The target is a DNA-binding protein, or possibly one domain of it.

Target sequence: MKHRDCFYFEGSAVCMTGYQIRMTEHELAELFHTTVGLIRKGIRETRKDGLPVRVGAEVLENGLLEEVYDTETILAVSFRIQSGHAAMFRRWLAGKVLQKECGMMSVFVSIGHGTGC

Starting binder: PSPLEMRQMMRRKMKPFVRALLRVAKVMIKKLSKGKRSKGEEEIFQDALLLESLSIEFLAMAEAEEEAEAN

Backbone model:
């Protein structure tokens, strides 16, 4: 069985089960609190705009083969969904980029003090 | 590894992710710049502008670090 990971929310926080993200259209609709139809439209628009859309296939628990999408496709789709959860996801992305720089700086300062900050 | 070395390694690992994000942001900025925007599109546009700015800065730092590490 191939390993596949997903994004999910815990409250307003974005979490990952791991780093090999492979999600179905239905799972993306649940993630972004929107419809499968709007997810499909977002994927079509992503292709039309010339961004890579990498499609895999997975046999799910019900025995059906379904298409799965990777992180890069999901990032692109998040910019085409007008939902509160899609907005939170985009802002989490910004925090991921910013926090890595700021987070490492904070850790460096904390080590210098030795007693926490 | 030191805290600095760990930060550098993490930035290097994150480069492909941030490049993908920059590409997505630039496409959305271009698409949404050409006409009037709805309230929801304005929100997406501002998110794309922010992510473009942060992604450009991140990549510049990561490339400078790699250049400093080269023999």
């Amino acid at each position: 069985m191939k390993h596949r990971d997903c994004f999910y929310f815990e409250g307003s926080a974005v979490c990952m089960t791991g780093y090999q993200i492979r999600m179905t259209e239905h799972e993306l609709a649940e993630l972004f609190h929107t419809t499968v139809g709007l997810i499909r439209k977002g994927i079509r628009e992503t292709r039309k705009d010339g961004l890579p859309v990498r499609v895999g296939a997975e046999v799910l628990e019900n025995g059906l083969l379904e298409e799965v999408y990777d992180t890069e496709t999901i990032l692109a789709v998040s910019f085409r969904i007008q939902s509160g959860h899609a907005a939170m996801f985009r802002r989490w992305l910004a925090g991921k980029v910013l926090q890595k720089e700021c987070g490492m700086m904070s850790v460096f300062v904390s080590i210098g003090h030795g007693t926490g900050c | 590894p030191s805290p600095l070395e760990m930060r550098q390694m993490m930035r290097r690992k994150m480069k492909p992710f941030v490049r993908a994000l920059l590409r997505v942001a630039k496409v959305m900025i271009k698409k949404l710049s050409k006409g009037k925007r709805s309230k929801g599109e304005e929100e997406i546009f501002q998110d794309a502008l922010l992510l473009e700015s942060l992604s450009i800065e991140f990549l510049a730092m990561a490339e400078a670090e790699e250049e400093a590490e080269a023999n």

Every structure and effect on binding described here is a model's presumably reasonable estimate, and none has been measured.

## Candidate 1: F17Y

What does adding a hydroxyl to Phe17, in the binder's first helix, do?

Prediction: F17Y makes little difference, and the starting design stays. Phe17 rests against target Thr71 and Leu75, whereas tyrosine meets target Gly112. Binder Lys31 also loses its salt bridge to target Glu45.

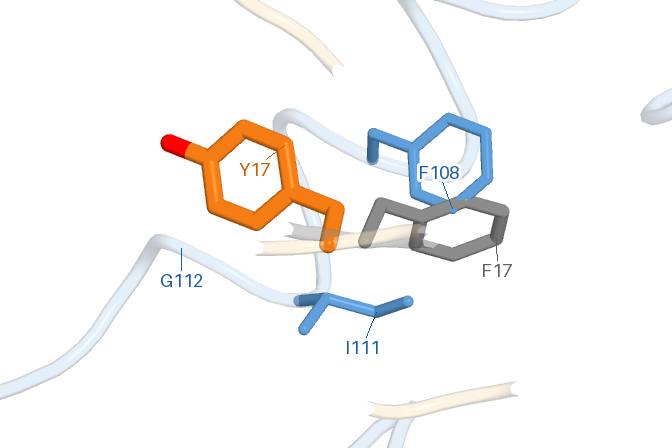
F17Y near target Phe108, Ile111 and Gly112 (blue), with the old binder overlaid on the new pose, the old side chain gray and the new one orange. Only one of the repeated predictions is pictured each time, with dashes for its possible hydrogen bonds; a bond that most other predictions lack is treated as absent in the text.

## Candidate 2: S38G+E43P+L50I

What if the binder's loop and second helix change together?

Prediction: S38G+E43P+L50I is about as likely to bind, by the model, and is set aside. Proline removes binder Glu43's salt bridge to target Arg91, Ile50 only grazes target Ala94, and Gly38 gives up a faint contact with target Gln82. These contacts seem dispensable here.

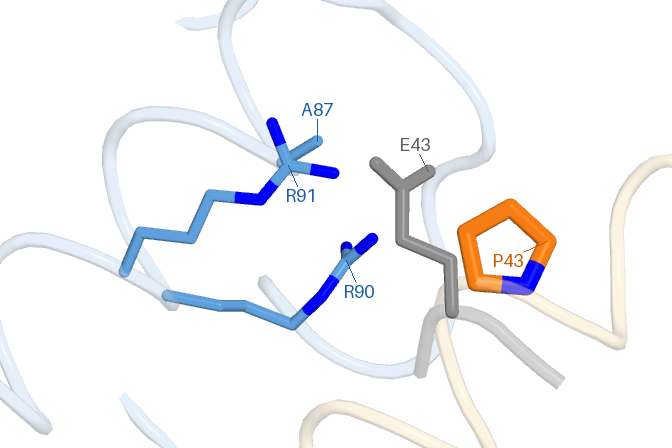
E43P beside target Ala87, Arg90 and Arg91.

## Candidate 3: F17L

How does leucine compare with the ring at binder position 17?

Prediction: F17L is a better predicted binder and becomes the best design so far. The smaller side chain only brushes target Thr71 and Leu75, and binder Lys31 loses its bridge to target Glu45, so the contacts do not explain the gain.

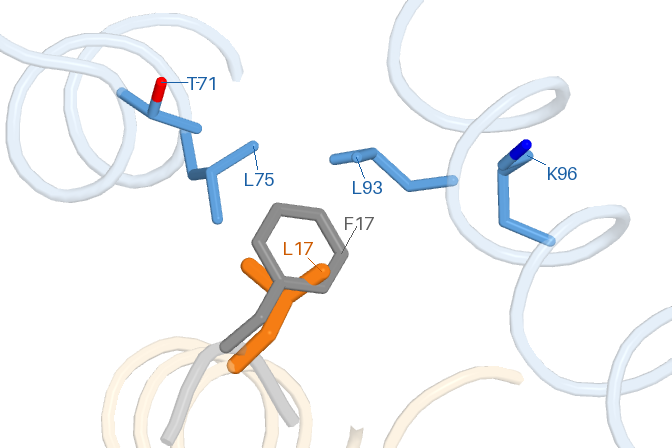
F17L with target Thr71, Leu75, Leu93 and Lys96.

## Candidate 4: F58Y

What happens when Phe58, in the binder's second helix, becomes tyrosine?

Prediction: F58Y is expected to enhance affinity and is kept alongside F17L. Tyrosine touches target Val97 more lightly than phenylalanine does. Its hydroxyl may suit a partly exposed position, though no new bond accounts for the result.

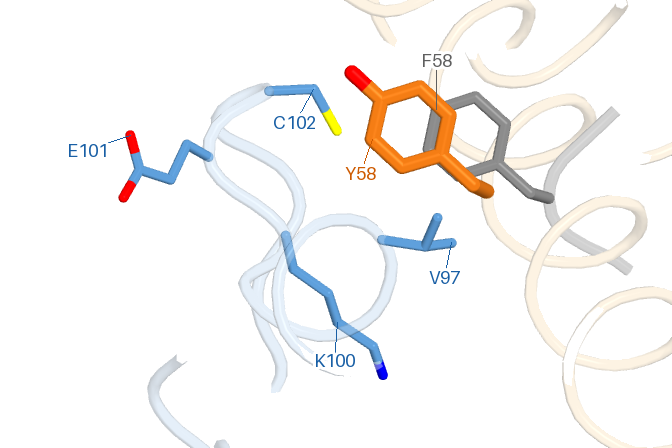
F58Y with target Val97, Lys100, Glu101 and Cys102.

## Candidate 5: E69D

Does a shorter acid near the binder's C-terminus matter?

Prediction: E69D is essentially neutral and is not adopted. Neither acid has a lasting contact with the target, although binder Arg23 gains one with target Leu51.

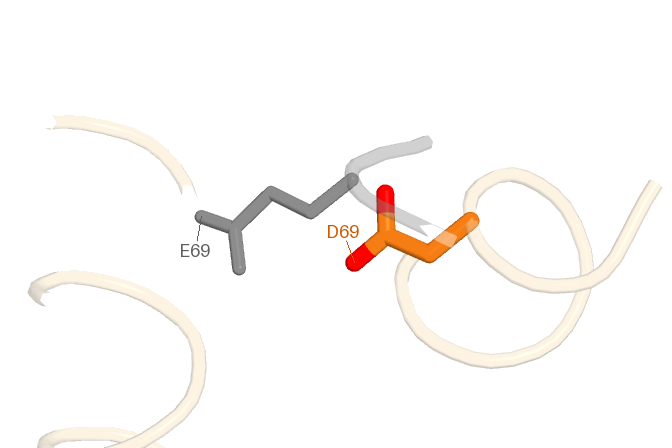
E69D, with no target residue near enough to show.

## Candidate 6: L17F+E65K+E69D

What comes of restoring binder Phe17 while altering the end of the second helix?

Prediction: With L17F+E65K+E69D the modelled interface improves, giving a new best design so far. Where Leu17 meets only target Leu75, the ring now nestles among target Met16, Tyr19, Thr71, Leu75, Leu93 and Lys96. Binder Lys65, unlike the glutamate it replaces, grazes target Glu101 and Cys102, while Asp69 stays free.

Binder Arg11 also gains a salt bridge to target Glu101, and binder Lys13 settles against target Tyr19. Burying the ring plausibly helps, but the starting design has the same ring with fewer partners, so no substitution earns the credit alone.

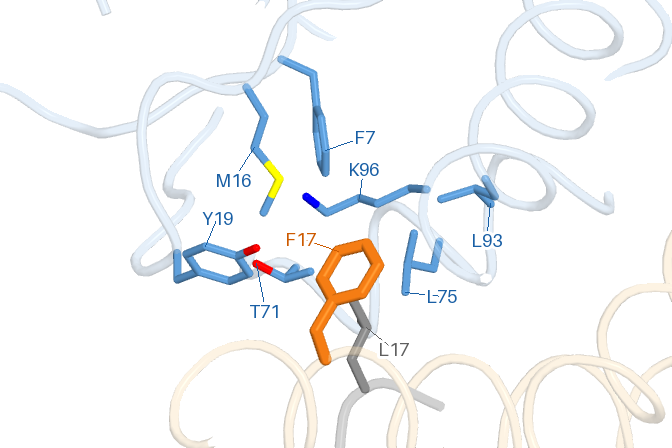
L17F among target Phe7, Met16, Tyr19, Thr71, Leu75, Leu93 and Lys96.

## Candidate 7: R12A+A25T+I29V

Do three first-helix positions without stable target contacts influence the result?

Prediction: R12A+A25T+I29V leaves expected affinity about level and is dropped. Binder Ala12 and Val29 remain out of contact, while Thr25 reaches target Phe79. Possibly offsetting this, binder Leu21 leaves target Leu93 and binder Lys31 loses target Glu45.

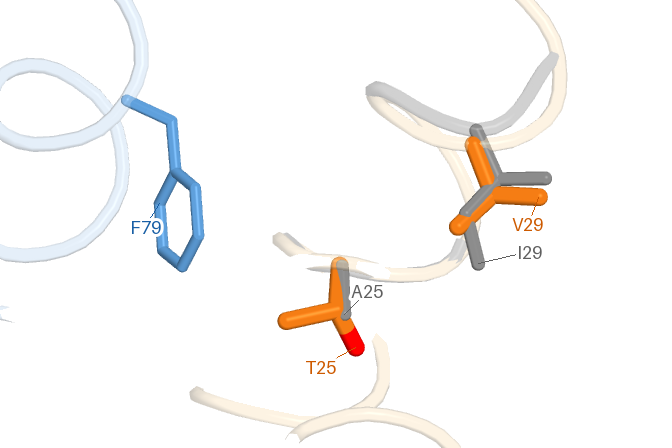
A25T and I29V with target Phe79.

## Candidate 8: F17V

How does valine fare at binder position 17?

Prediction: F17V is a poorer predicted binder, so Phe17 stays. The ring's broad packing shrinks to a light touch on target Leu75. The binder shifts, and its Lys13 and Met14 leave target Tyr19. Valine is probably too short to fill the space the ring occupies in this design.

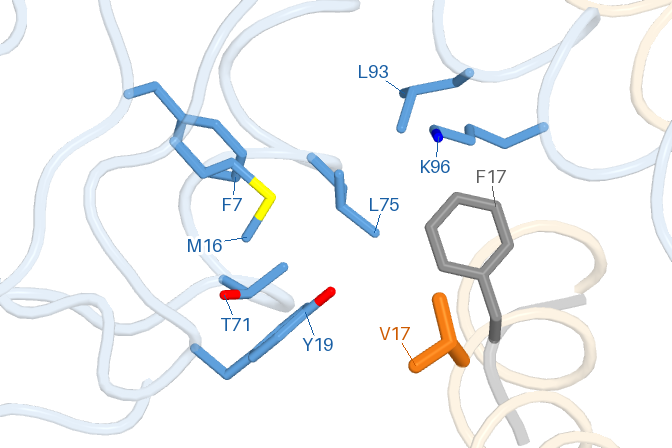
F17V among target Phe7, Met16, Tyr19, Thr71, Leu75, Leu93 and Lys96.

## Candidate 9: P16T+A25T+I29V

What if A25T and I29V accompany replacement of the first helix's Pro16?

Prediction: P16T+A25T+I29V brings no clear predicted change and is not retained. Binder positions 16 and 29 stay off the target. Thr25 again finds target Phe79, while binder Met14, Leu21 and Lys31 lose target Tyr19, Leu93 and Glu45, respectively.

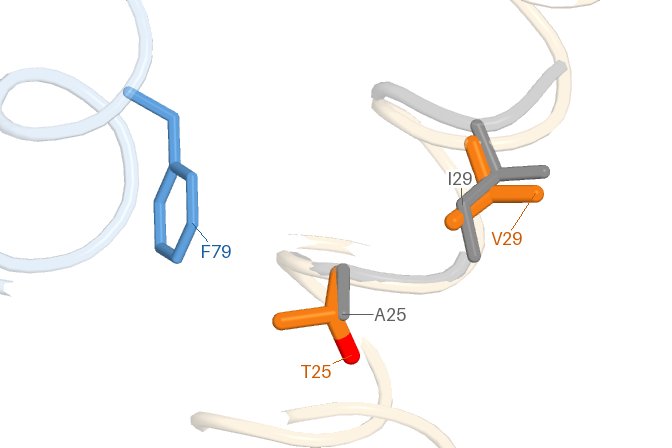
A25T and I29V near target Phe79.

## Candidate 10: G40L+A48M+Y58V

How does the second helix respond to two larger side chains and a smaller one?

Prediction: G40L+A48M+Y58V is a large predicted loss and is discarded. Binder Leu40 leans more fully on target Gln82, Met48 keeps alanine's contact with target Phe79, and position 58 trades target Val97 for Met104. Binder Arg11 loses its bridge to target Glu101. Removing the ring or crowding Phe79 could be responsible, but the effects cannot be separated.

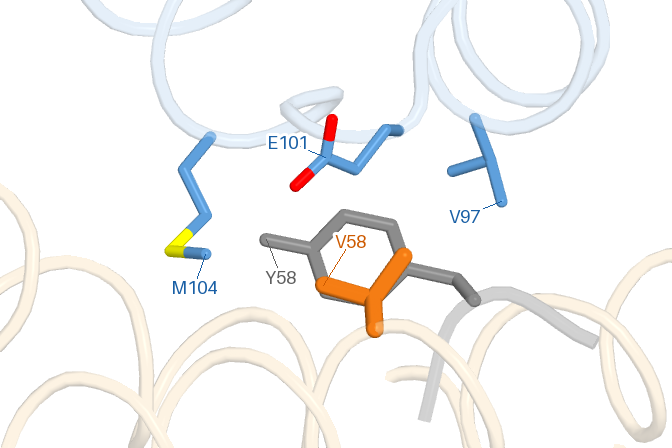
Y58V with target Val97, Glu101 and Met104.

## Candidate 11: E43R+L50F+L51Y

What do a charge reversal and two aromatic rings do in the second helix?

Prediction: E43R+L50F+L51Y is less likely to bind, by the model, and is not kept. Binder Arg43 puts a like charge beside target Arg91, replacing a salt bridge. Phe50 sits more firmly on target Ala94. Tyr51 swaps target Leu93 for Leu75 and Arg90 and hydrogen-bonds to the backbone of Arg90 and Ala94. The binder also shifts, so repulsion or bulk may outweigh the added contacts.

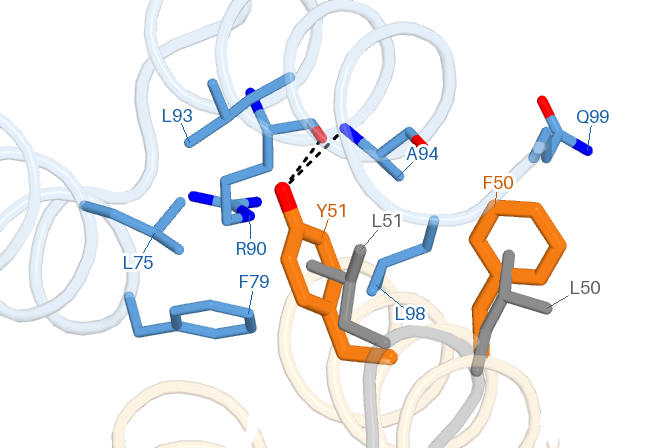
L51Y and L50F with target Leu75, Phe79, Arg90, Leu93, Ala94, Leu98 and Gln99.

## Candidate 12: K36E

Does reversing a charge in the binder's loop register?

Prediction: K36E leaves the modelled interface much as it is, and Lys36 stays. Neither side chain engages the target steadily, which probably explains the indifference.

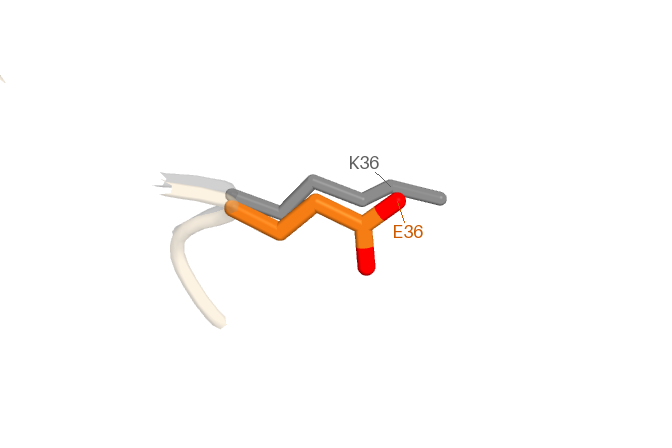
K36E, with no target residue close enough to draw.

## Candidate 13: K13W+L21V+E43M

What if two charged binder residues turn hydrophobic while Leu21 shrinks?

Prediction: K13W+L21V+E43M is expected to reduce affinity and is set aside. Binder Trp13 extends beyond target Tyr19 to Met16 and Lys96. However, Val21 only skims target Leu75, where leucine fits against Leu75, Phe79 and Leu93, and Met43 cannot pair with target Arg91. Binder Arg11 also releases target Glu101. Thinner central packing is one plausible cause.

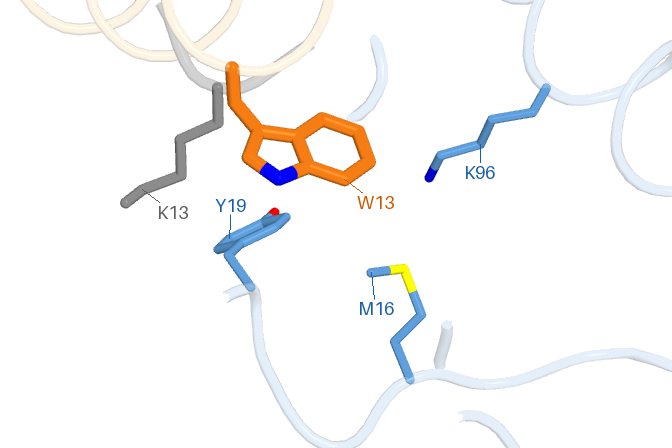
K13W with target Met16, Tyr19 and Lys96.

## Candidate 14: A25T

What does threonine at binder position 25 do alone?

Prediction: A25T is a comparable predicted binder, and Ala25 stays. Threonine adds a contact with target Phe79 as binder Leu21 loses target Leu93. This exchange appears in all three candidates carrying A25T and seems to cancel out.

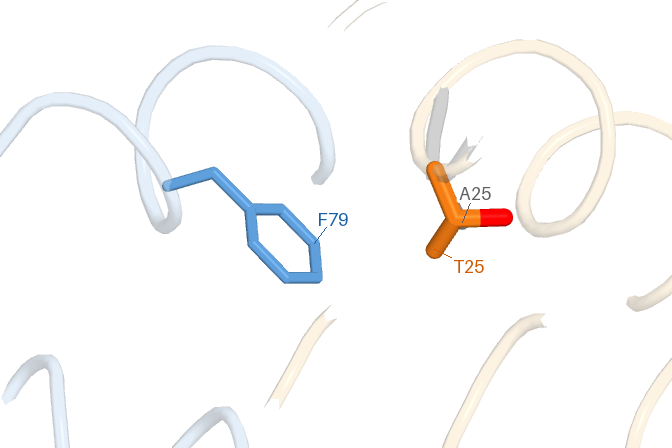
A25T beside target Phe79.

## Candidate 15: F17I+I44V+K65D

What follows from two smaller hydrophobic residues and an acid at binder position 65?

Prediction: With F17I+I44V+K65D the modelled interface deteriorates sharply, and none is kept. Binder Ile17 retains only a glancing contact with target Leu75. Val44 still meets target Phe79, Asp65 makes no stable contact, and binder Arg11 loses target Glu101. The resemblance to F17V suggests that the missing ring contributes.

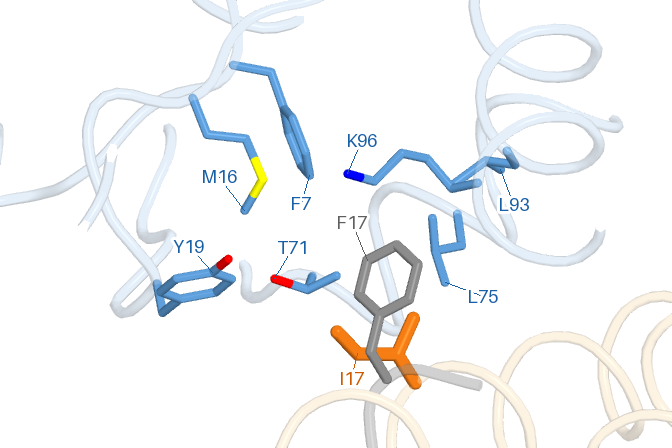
F17I among target Phe7, Met16, Tyr19, Thr71, Leu75, Leu93 and Lys96.

## Candidate 16: R7K+K13I+D69E

How does isoleucine at binder position 13 fare alongside two charge-preserving swaps?

Prediction: R7K+K13I+D69E is a much poorer predicted binder and is dropped. Binder position 7 loses target Glu101, position 13 moves from target Tyr19 to Phe108, and Glu69 stays free. Binder Met14 also leaves target Tyr19 and Lys96. Disruption around Tyr19 may be the cause, though K13I is not tested alone.

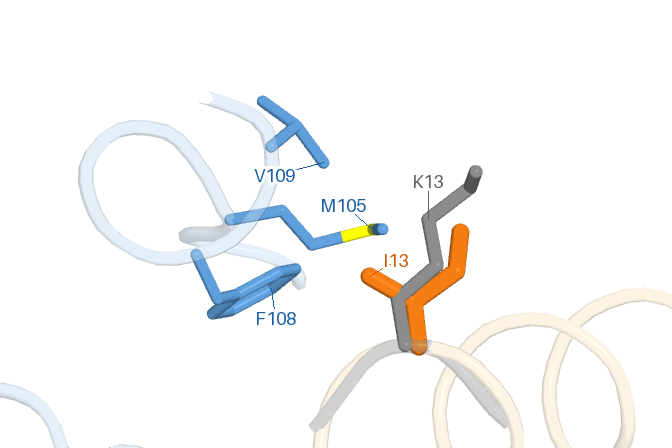
K13I with target Met105, Phe108 and Val109, the old binder overlaid on the new pose.

## Candidate 17: A20K

What happens when a first-helix lysine faces target Glu72?

Prediction: A20K is a predicted loss, so Ala20 stays. Alanine's close contact with Glu72 becomes a salt bridge, but the binder shifts and its Lys13 and Met14 part from target Tyr19. The longer side chain may not fit without displacing the helix.

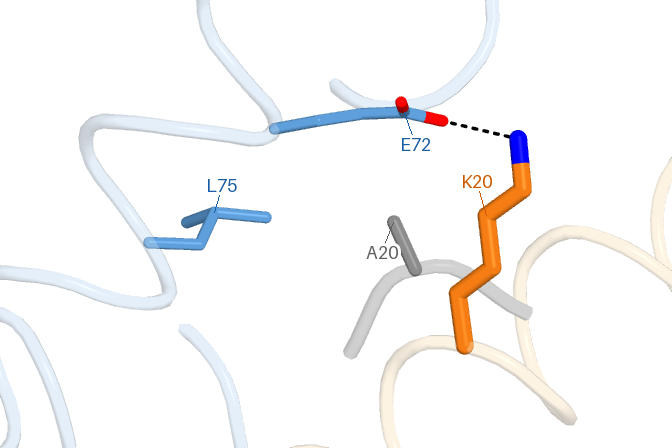
A20K with target Glu72 and Leu75.

## Candidate 18: P1N+R7K+K65E

Do substitutions toward both ends of the binder matter?

Prediction: P1N+R7K+K65E leaves predicted binding roughly unchanged and is not adopted. Binder position 1 stays free, and Lys7 keeps arginine's contact with target Glu101. Glu65 loses the light touch on target Glu101 and Cys102, and binder Arg11 loses its salt bridge. Neither that bridge nor Lys65 appears essential.

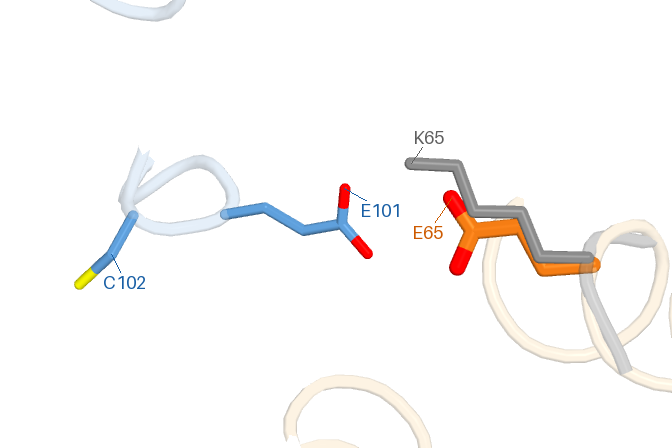
K65E with target Glu101 and Cys102.

## Candidate 19: S38Q

What does a longer polar side chain do in the binder's loop?

Prediction: S38Q makes no appreciable difference, and Ser38 stays. Serine's faint contact with target Gln82 disappears, as does binder Lys31's bridge to target Glu45, apparently at little cost.

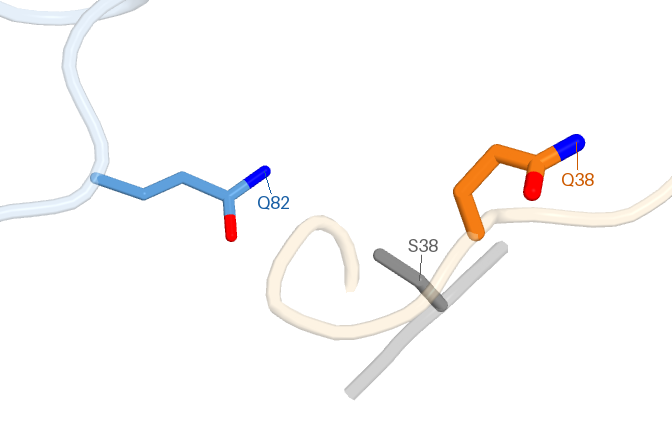
S38Q near target Gln82.

## What the target wants

The best design overall is candidate 6, a far better predicted binder than the start, with a confidently modelled interface. Its net substitutions are F58Y+E65K+E69D, since position 17 returns to phenylalanine.

Final binder: PSPLEMRQMMRRKMKPFVRALLRVAKVMIKKLSKGKRSKGEEEIFQDALLLESLSIEYLAMAEAKEEADAN

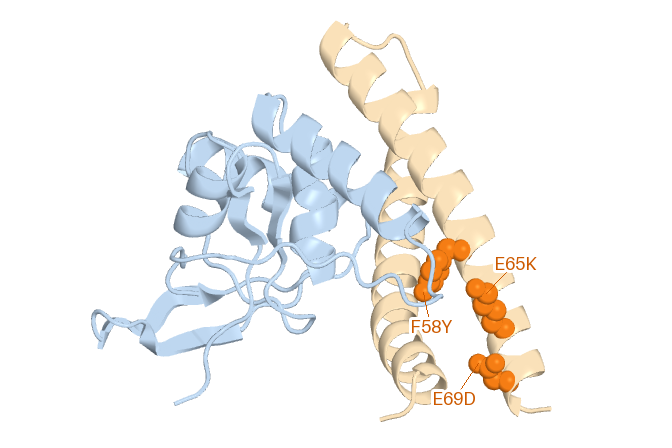
The final complex, with the target pale blue, the binder pale orange and side chains that differ from the start as orange spheres.

The predictions favor two helices presenting a hydrophobic face to target Leu75, Phe79, Leu93, Ala94 and Val97. Binder Leu21, Val24, Met28, Ile44, Ala48, Leu51 and Leu54 supply that face, with tyrosine preferred over phenylalanine at position 58. In the final arrangement, binder Phe17 fills the space between target Met16, Tyr19 and Leu75, while binder Lys13 and Met14 lie against Tyr19. The preference for that ring depends on context, since leucine does better in the starting design.

Around this core, binder Arg23 pairs with target Glu72 and binder Asp47 with target Arg90, though neither is varied. The bridges from binder Lys31 to target Glu45 and from binder Arg11 to target Glu101 look expendable, and the loop tolerates the substitutions tried.

In the final design, the predictions argue against valine at binder position 17 and favor a small alanine over lysine at 20. Combined substitutions also cast doubt on isoleucine at 13 or 17, smaller residues at 21 or 58, extra bulk at 48 or 51, and a positive charge facing target Arg91. Above all, they favor preserving the first helix's fit around target Tyr19 and Leu75, even when a substitution offers a new salt bridge or hydrogen bond.